# Side-chain replacements in a minibinder against an AraC effector-binding domain

The target is an AraC effector-binding domain-containing protein from Betaproteobacteria.

Target sequence: MEIQQTDVTPVIFTSKQLCLRDIGVFAAEQTPLLFAEIARHQLGINGPCIFVYYQVPQDAQSLFTLDICIPVSHPDAYAGDFACKTLAPIVCAVRHYQGPLTDLFNVGYAPLITEIQQSGRAFSGESREIYHLWESPESNNNQIEIQFGLIPN

Starting binder sequence: MSKIEEFLENAEEIIKGMPEENRERAEELIEDFKEVYEKHGGENSDEAIEGLDFLLRQLSQAAESGDEEKFNRVMTLARLLIYAIIR

A model of the two together, with the target as the first chain:
Amino acid sequence: MEIQQTDVTPVIFTSKQLCLRDIGVFAAEQTPLLFAEIARHQLGINGPCIFVYYQVPQDAQSLFTLDICIPVSHPDAYAGDFACKTLAPIVCAVRHYQGPLTDLFNVGYAPLITEIQQSGRAFSGESREIYHLWESPESNNNQIEIQFGLIPN
Amino acid sequence: MSKIEEFLENAEEIIKGMPEENRERAEELIEDFKEVYEKHGGENSDEAIEGLDFLLRQLSQAAESGDEEKFNRVMTLARLLIYAIIR
């Protein structure tokens, strides 16, 4: 099981409390707005897109908070309609997933969750998806890094 | 001329200015955007065009500098704009 500590990451973001079935609609609505805002305010892109989950989804009806984050170089002068913040470092268990979106849970998340449970480590409640490569939801080439937050020892 | 037509003309010109090895992936991106725009155009389409124009210029800068890692990262962001997590 791979364990990492993440870096401090300034981001522009949008946040919503939603359920699993609403993620796609929310992302499709918000990503054009975020990139237009980055362009309008010259924020400077500084890394891959990050989805931050503040309550790991339990089932299709459970509500959780999702932040869609884009790392930026120049957050301090931002005065537009979105918000900037700094993602704090987390200690996390990491799994790299390659494949279509439909297999993300069974091939990406489930094996990682099983490893964490067998290790006896405790979840912090925060998880992240780092989109290293994205072609389309159906692509076998997508590369998503799953980061499950752990309570430090 | 409509915003989409103006964007597509500008995109064609930007892509022609890229090194040959980068053009096919950039052309595919624009073709995929056209398909999505035709099926789902309307809400936030002006923002999508503005964001994609910005990202395409970032792709061109990365291609000109030979920065393959930056080119791939910006391509991923552009494809997230086009194909967010929904179909």

All structures and binding effects described here are computed predictions, not experimental measurements.

## Trial 1: E50Q, L55A and Y83D

With E50Q, L55A and Y83D together, predicted affinity falls far below that of the incumbent, the best design so far, which here is the starting binder. Originally, binder E50 forms a salt bridge with target R40, L55 rests against target F35, and Y83 lies on the target loop at S136 and P137. The replacements remove a charge, shorten a hydrophobic side chain and exchange a ring for a carboxylate. The variant cannot be placed reliably on the target, and the loss cannot be assigned to any one change.

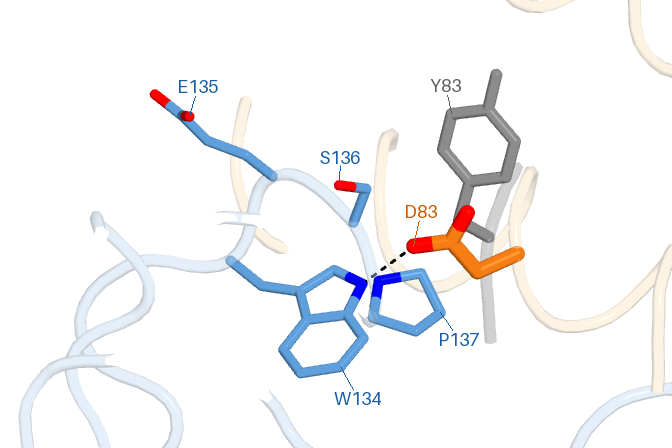
Binder Y83D beside target W134, E135, S136 and P137, with the old side chain in gray, the new one in orange and target residues in blue. Throughout, dashed lines are the polar contacts of just the one model drawn; the text follows the consensus of the predictions, so the two can differ.

## Trial 2: F54Y

F54Y reads as a probable gain in affinity. On binder helix 3, both rings lie against target I38, A39 and I45. Tyrosine preserves this hydrophobic fit, and its hydroxyl may suit a partly exposed edge, although the unchanged contacts do not explain the gain. Y54 is carried forward.

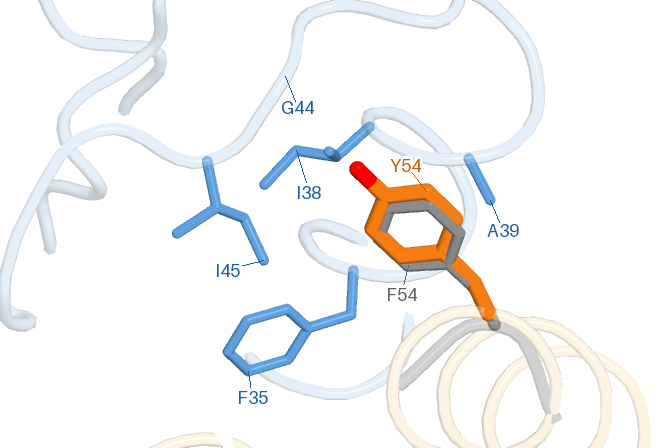
Binder F54Y with target F35, I38, A39, G44 and I45.

## Trial 3: L77I

The predicted effect of L77I on binding, judged against the incumbent, is a large reduction. Leucine reaches from binder helix 4 to target F35, I45 and C49, whereas the isoleucine variant has no dependable bound arrangement. The two residues are isomers, so shape is the likely cause: isoleucine branches at the β-carbon, crowding the helix backbone. L77 stays.

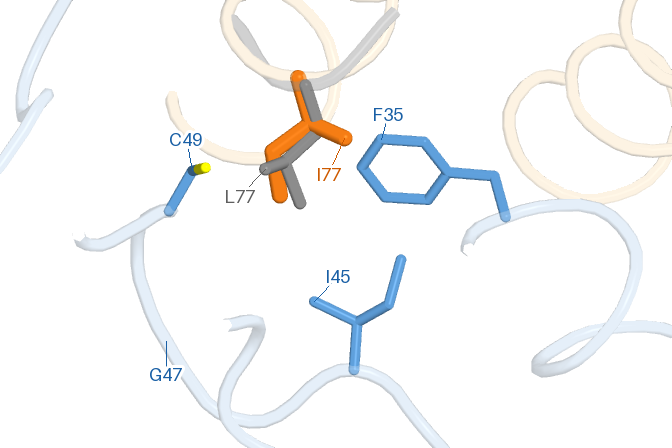
Binder L77I with target F35, I45, G47 and C49.

## Trial 4: L55F

Were the binder to take on L55F, the expected result would be a severe loss of binding. The ring on helix 3 keeps leucine's contact with target F35 and also reaches I45, but binder E50 loses touch with target A36. The extra bulk may push the helix out of position, so L55 stays.

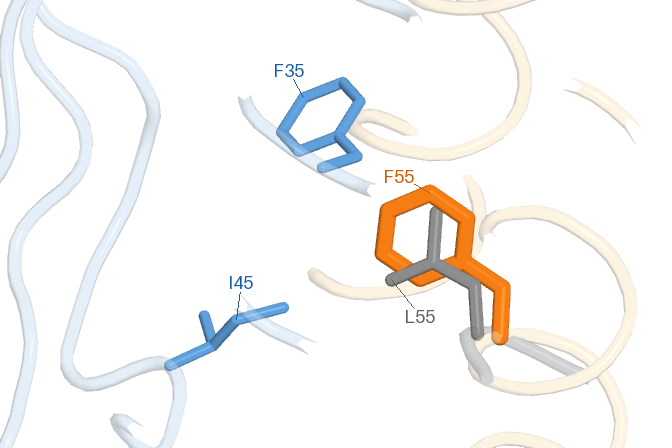
Binder L55F with target F35 and I45.

## Trial 5: E50K

The likely effect of E50K is that binding gets much weaker. Lysine on helix 3 still touches target A36, as glutamate does, but the salt bridge to target R40 disappears. Replacing an attractive charge with one that repels arginine plausibly accounts for the loss. E50 stays.

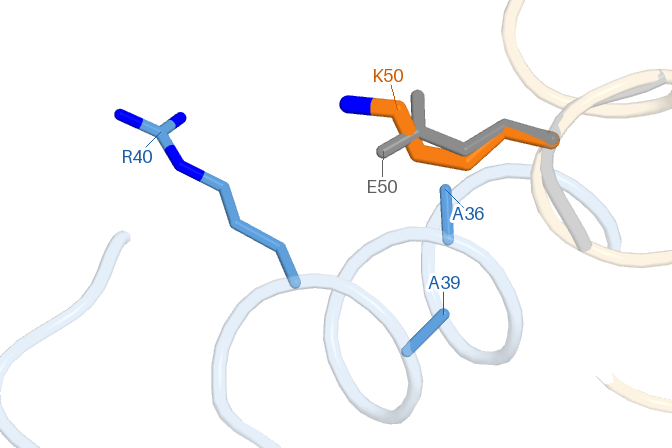
Binder E50K with target A36, A39 and R40.

## Trial 6: R79M

With R79M, predicted affinity is diminished relative to the incumbent. Both side chains extend from helix 4 along target W134 and E135, but only arginine hydrogen-bonds to the E135 backbone. Methionine has no side-chain donor, and the missing bond probably explains the decline. R79 stays.

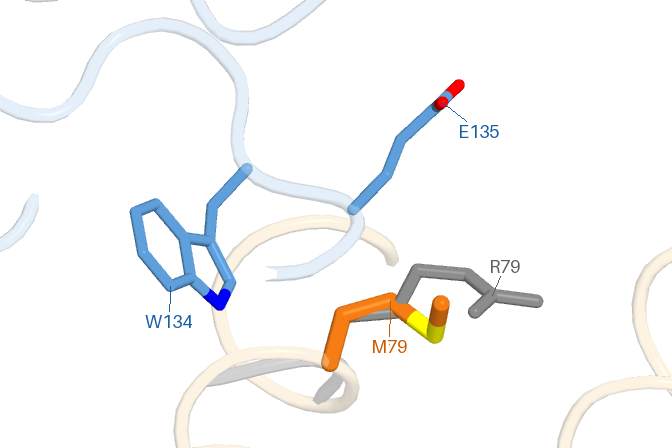
Binder R79M with target W134 and E135.

## Trial 7: Y54H

Y54H reads as a probable large loss in affinity. Tyrosine spans target I38, A39 and I45, while histidine touches only A39. The smaller, more polar ring appears unable to cover the isoleucines that both phenylalanine and tyrosine reach. Y54 stays.

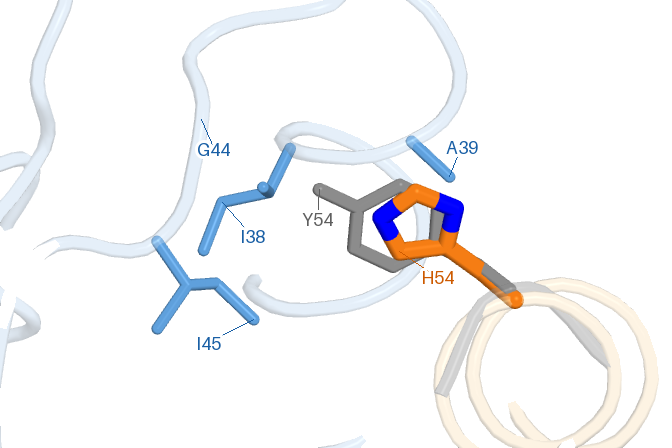
Binder Y54H with target I38, A39, G44 and I45.

## Trial 8: E50N

The modelled effect of E50N is a sharp reduction in binding, and the complex no longer has a trustworthy geometry. Asparagine is neutral and shorter than glutamate, so it cannot reproduce the salt bridge to target R40. Together with E50K, this suggests that avoiding repulsion is not enough and that the attraction itself matters. E50 stays.

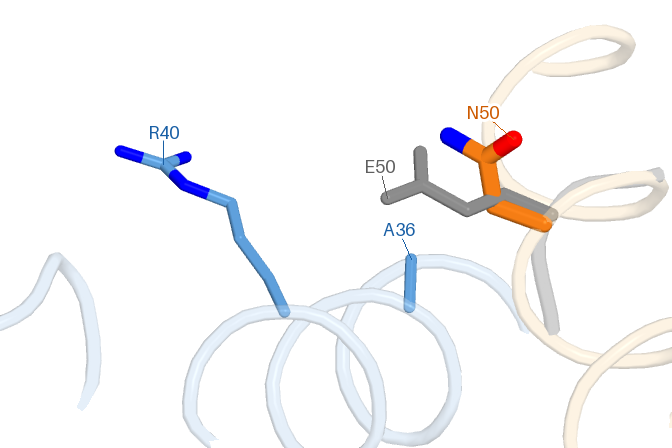
Binder E50N with target A36 and R40.

## Trial 9: A84F

Were the binder to adopt A84F, the predicted result would be improved binding. Alanine, near the end of helix 4, touches target A28 and T31. Phenylalanine contacts A27 and T31 and extends to F51 on a target strand, apparently filling space that a methyl group leaves empty. Elsewhere, binder N44 gains contact with target P32 and binder L81 with target T31, while binder L80 leaves target C49. F84 is carried forward.

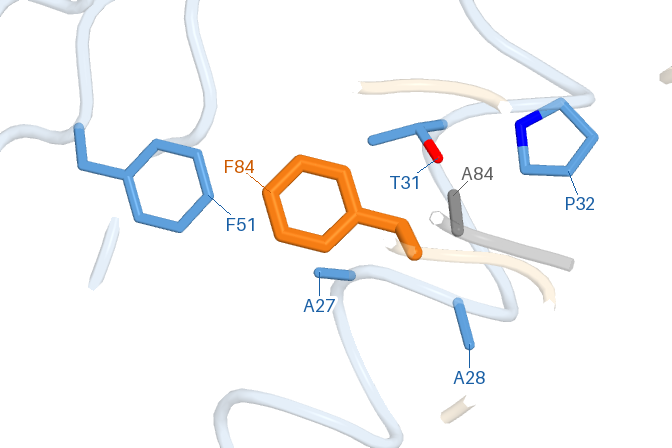
Binder A84F with target A27, A28, T31, P32 and F51.

## Trial 10: F84L

F84L is expected to make binding much weaker. Leucine touches target A27, A28 and T31 but falls short of F51. Binder N44 and L81 also lose target P32, and binder Y83 shifts from target W134 toward S136. Hydrophobicity alone seems insufficient here, since neither leucine nor alanine matches the reach of the ring. F84 stays.

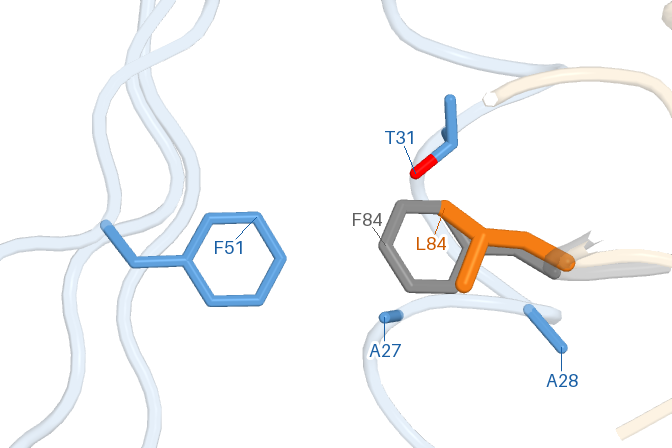
Binder F84L with target A27, A28, T31 and F51.

## Trial 11: S45G, I86Q and R87Q

With S45G, I86Q and R87Q together, predicted affinity improves over the incumbent. Binder positions 45 and 86 have no persistent target contact before or after, and the terminal residue 87 touches target G24 as either arginine or glutamine. Binder I85 gains a contact with target P32. A small adjustment of the helix end might help, but the contacts offer little explanation and no replacement can be credited alone. All three are carried forward.

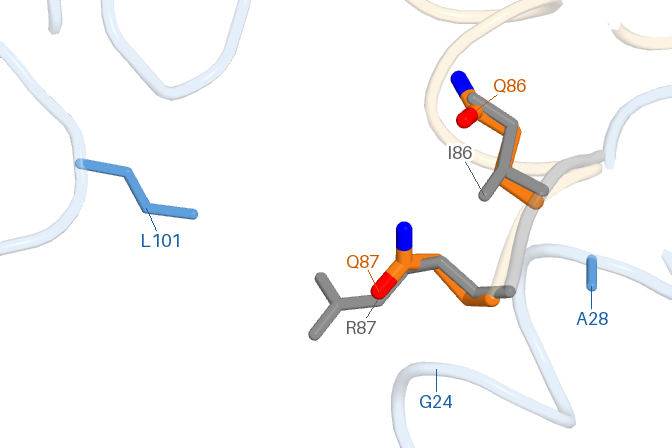
Binder R87Q and I86Q with target G24, A28 and L101.

## Trial 12: N44F, E50D and R79F

The combination of N44F, E50D and R79F reads as a probable loss in affinity. In the binder loop, F44 gives up asparagine's hydrogen bond to the target E29 backbone and its contacts with P32 and L33. D50 keeps the negative charge but loses the bridge to target R40, presumably because it is too short. F79 touches target E135 as well as W134, while binder E47 loses target A36. The lost polar interactions are plausible causes, though their effects cannot be separated. The incumbent stands.

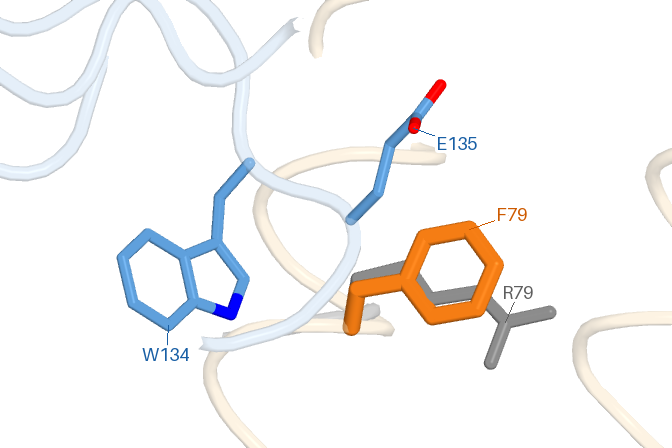
Binder R79F with target W134 and E135.

## Trial 13: Y54A, L80V and F84H

The computed effect of Y54A, L80V and F84H is a large reduction in binding, with no credible placement of the binder. The original residues cover target I38, A39 and I45 (binder Y54), Y131 and W134 (binder L80), and A27, T31 and F51 (binder F84). Each replacement withdraws hydrophobic surface, which probably undermines the interface, but their individual shares are unknown. None is kept.

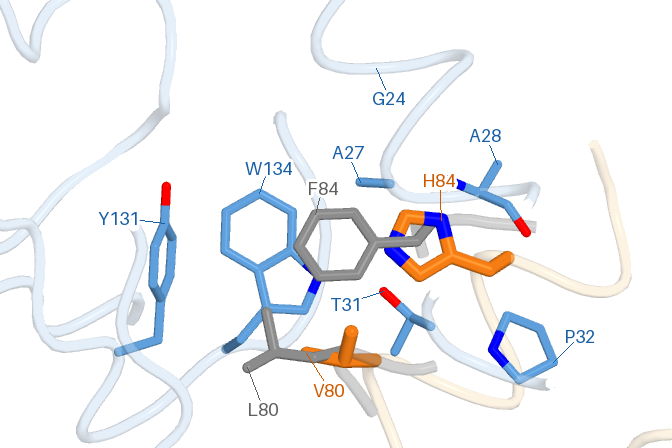
Binder F84H and L80V with target G24, A27, A28, T31, P32, Y131 and W134.

## Trial 14: L77N

Were the binder to take on L77N, predicted binding would be about the same. Asparagine keeps the contact with target F35 but loses I45 and C49, so the contacts do not explain this tolerance. Like leucine, and unlike isoleucine, it branches at the γ-carbon. Shape may therefore matter more than hydrophobicity here, although the isoleucine trial used an earlier incumbent. L77 stays.

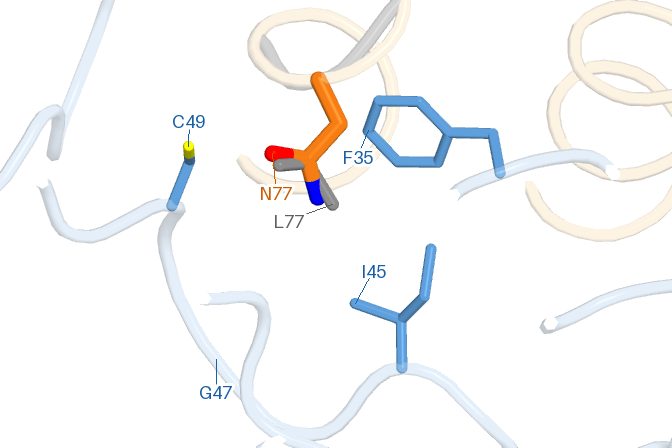
Binder L77N with target F35, I45, G47 and C49.

## Trial 15: E47A

E47A is likely to leave binding neither stronger nor weaker. On binder helix 3, glutamate lies against target P32, L33 and A36, and alanine retains P32 and L33. This glutamate forms no salt bridge with the target, so the atoms nearest its backbone may supply most of what is useful. With no gain, E47 stays.

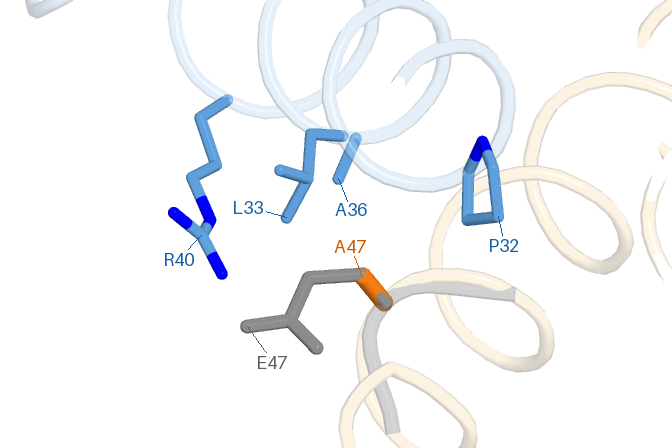
Binder E47A with target P32, L33, A36 and R40.

## Trial 16: R79M

With R79M on the present incumbent, predicted affinity is retained. Arginine now touches only target W134, and methionine contacts both W134 and E135. The hydrogen bond to the E135 backbone that was at stake in trial 6 is already absent, which may explain why the same replacement now costs little. R79 stays.

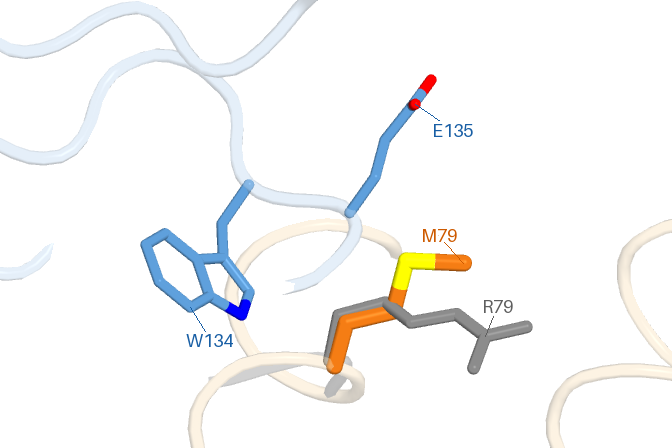
Binder R79M with target W134 and E135.

## Trial 17: L80F

L80F reads as a probable steep loss in affinity. The ring on helix 4 keeps leucine's contacts with target Y131 and W134 and adds C49, but binder Q87 loses target G24. As with L55F, a larger residue may displace its helix even while touching more of the target. L80 stays.

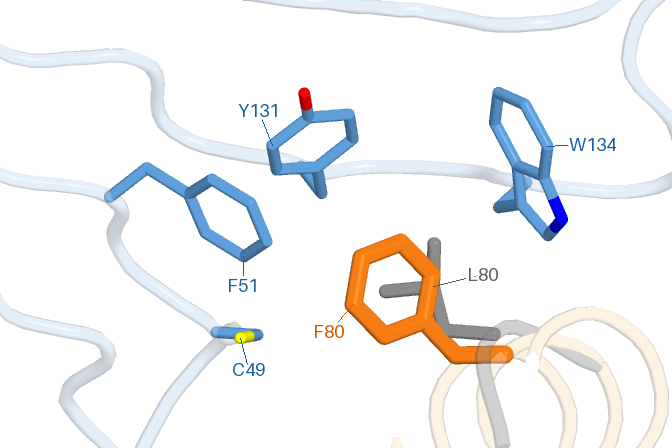
Binder L80F with target C49, F51, Y131 and W134.

## Trial 18: K70Q

The predicted effect of K70Q on binding is neutral. Lysine on helix 4 has no lasting contact with the target, and glutamine only grazes target I45. The position seems too peripheral for its charge to matter much. K70 stays.

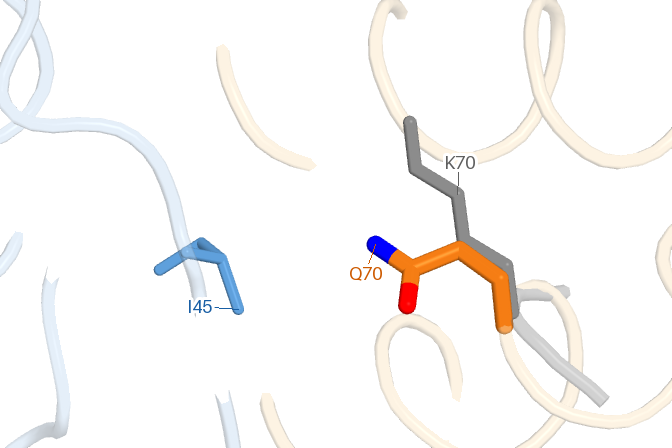
Binder K70Q with target I45.

## Trial 19: Y83F

Were the binder to adopt Y83F, little change in binding would be expected. Both rings extend from helix 4 to target W134 and P137, and phenylalanine also touches L101. The hydroxyl appears dispensable as long as the ring remains. Y83 stays.

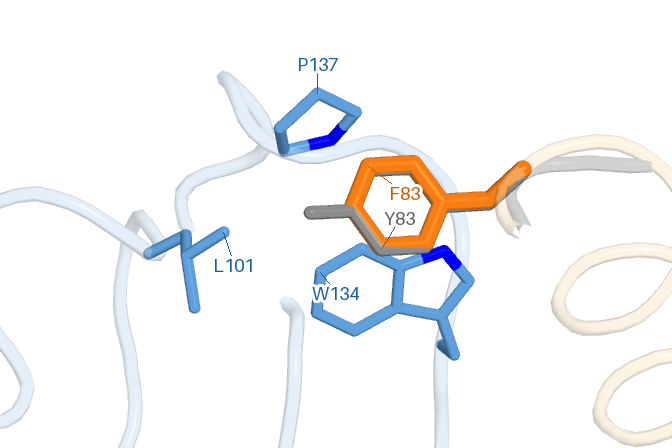
Binder Y83F with target L101, W134 and P137.

## The final design

The best design overall is the incumbent from trial 11, carrying S45G, F54Y, A84F, I86Q and R87Q. It is predicted to bind far better than the starting binder, and its interface is modelled with confidence.

Final binder sequence: MSKIEEFLENAEEIIKGMPEENRERAEELIEDFKEVYEKHGGENGDEAIEGLDYLLRQLSQAAESGDEEKFNRVMTLARLLIYFIQQ

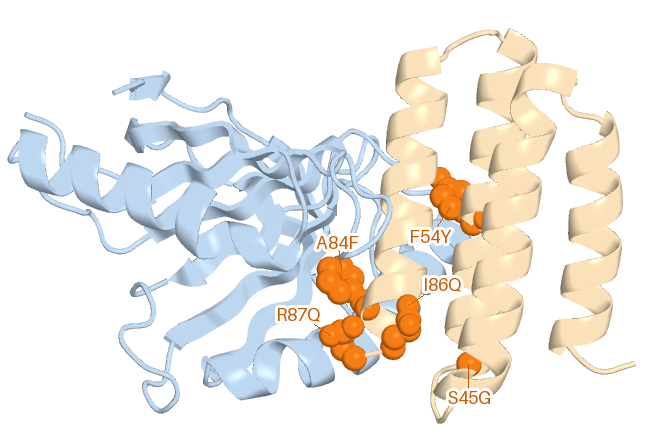
The whole final complex, with the target in pale blue, the binder in pale orange and side chains that differ from the start as orange spheres.

## What this target wants from a binder

The predictions favor a largely hydrophobic face on binder helices 3 and 4, with an aromatic ring at two key positions. Tyrosine does best at 54, covering target I38, A39 and I45, and phenylalanine does best at 84, reaching target F51. Between them, leucines at 55 and 77 meet target F35, and leucine at 80 meets target Y131 and W134. Binder T76 and L81, never varied, also hold target W134 and F35, respectively.

At the edge, the predictions favor glutamate at 50, with the charge and length to pair with target R40. Asparagine at 44 supplies a hydrogen bond to the target E29 backbone, though it is never tested alone. Arginine at 79 appears to matter when it can bond to the target E135 backbone. Position 83 accepts tyrosine or phenylalanine, 47 tolerates alanine and 70 tolerates glutamine. G45, Q86 and Q87 are supported only as a set.

The changes to avoid, on these predictions, are phenylalanine at 55 or 80, isoleucine at 77 (where asparagine is tolerated), histidine at 54, leucine at 84, and lysine or asparagine at 50. Extra bulk is favored where it seems to fill vacant space, as at 84, and disfavored where leucine already fits.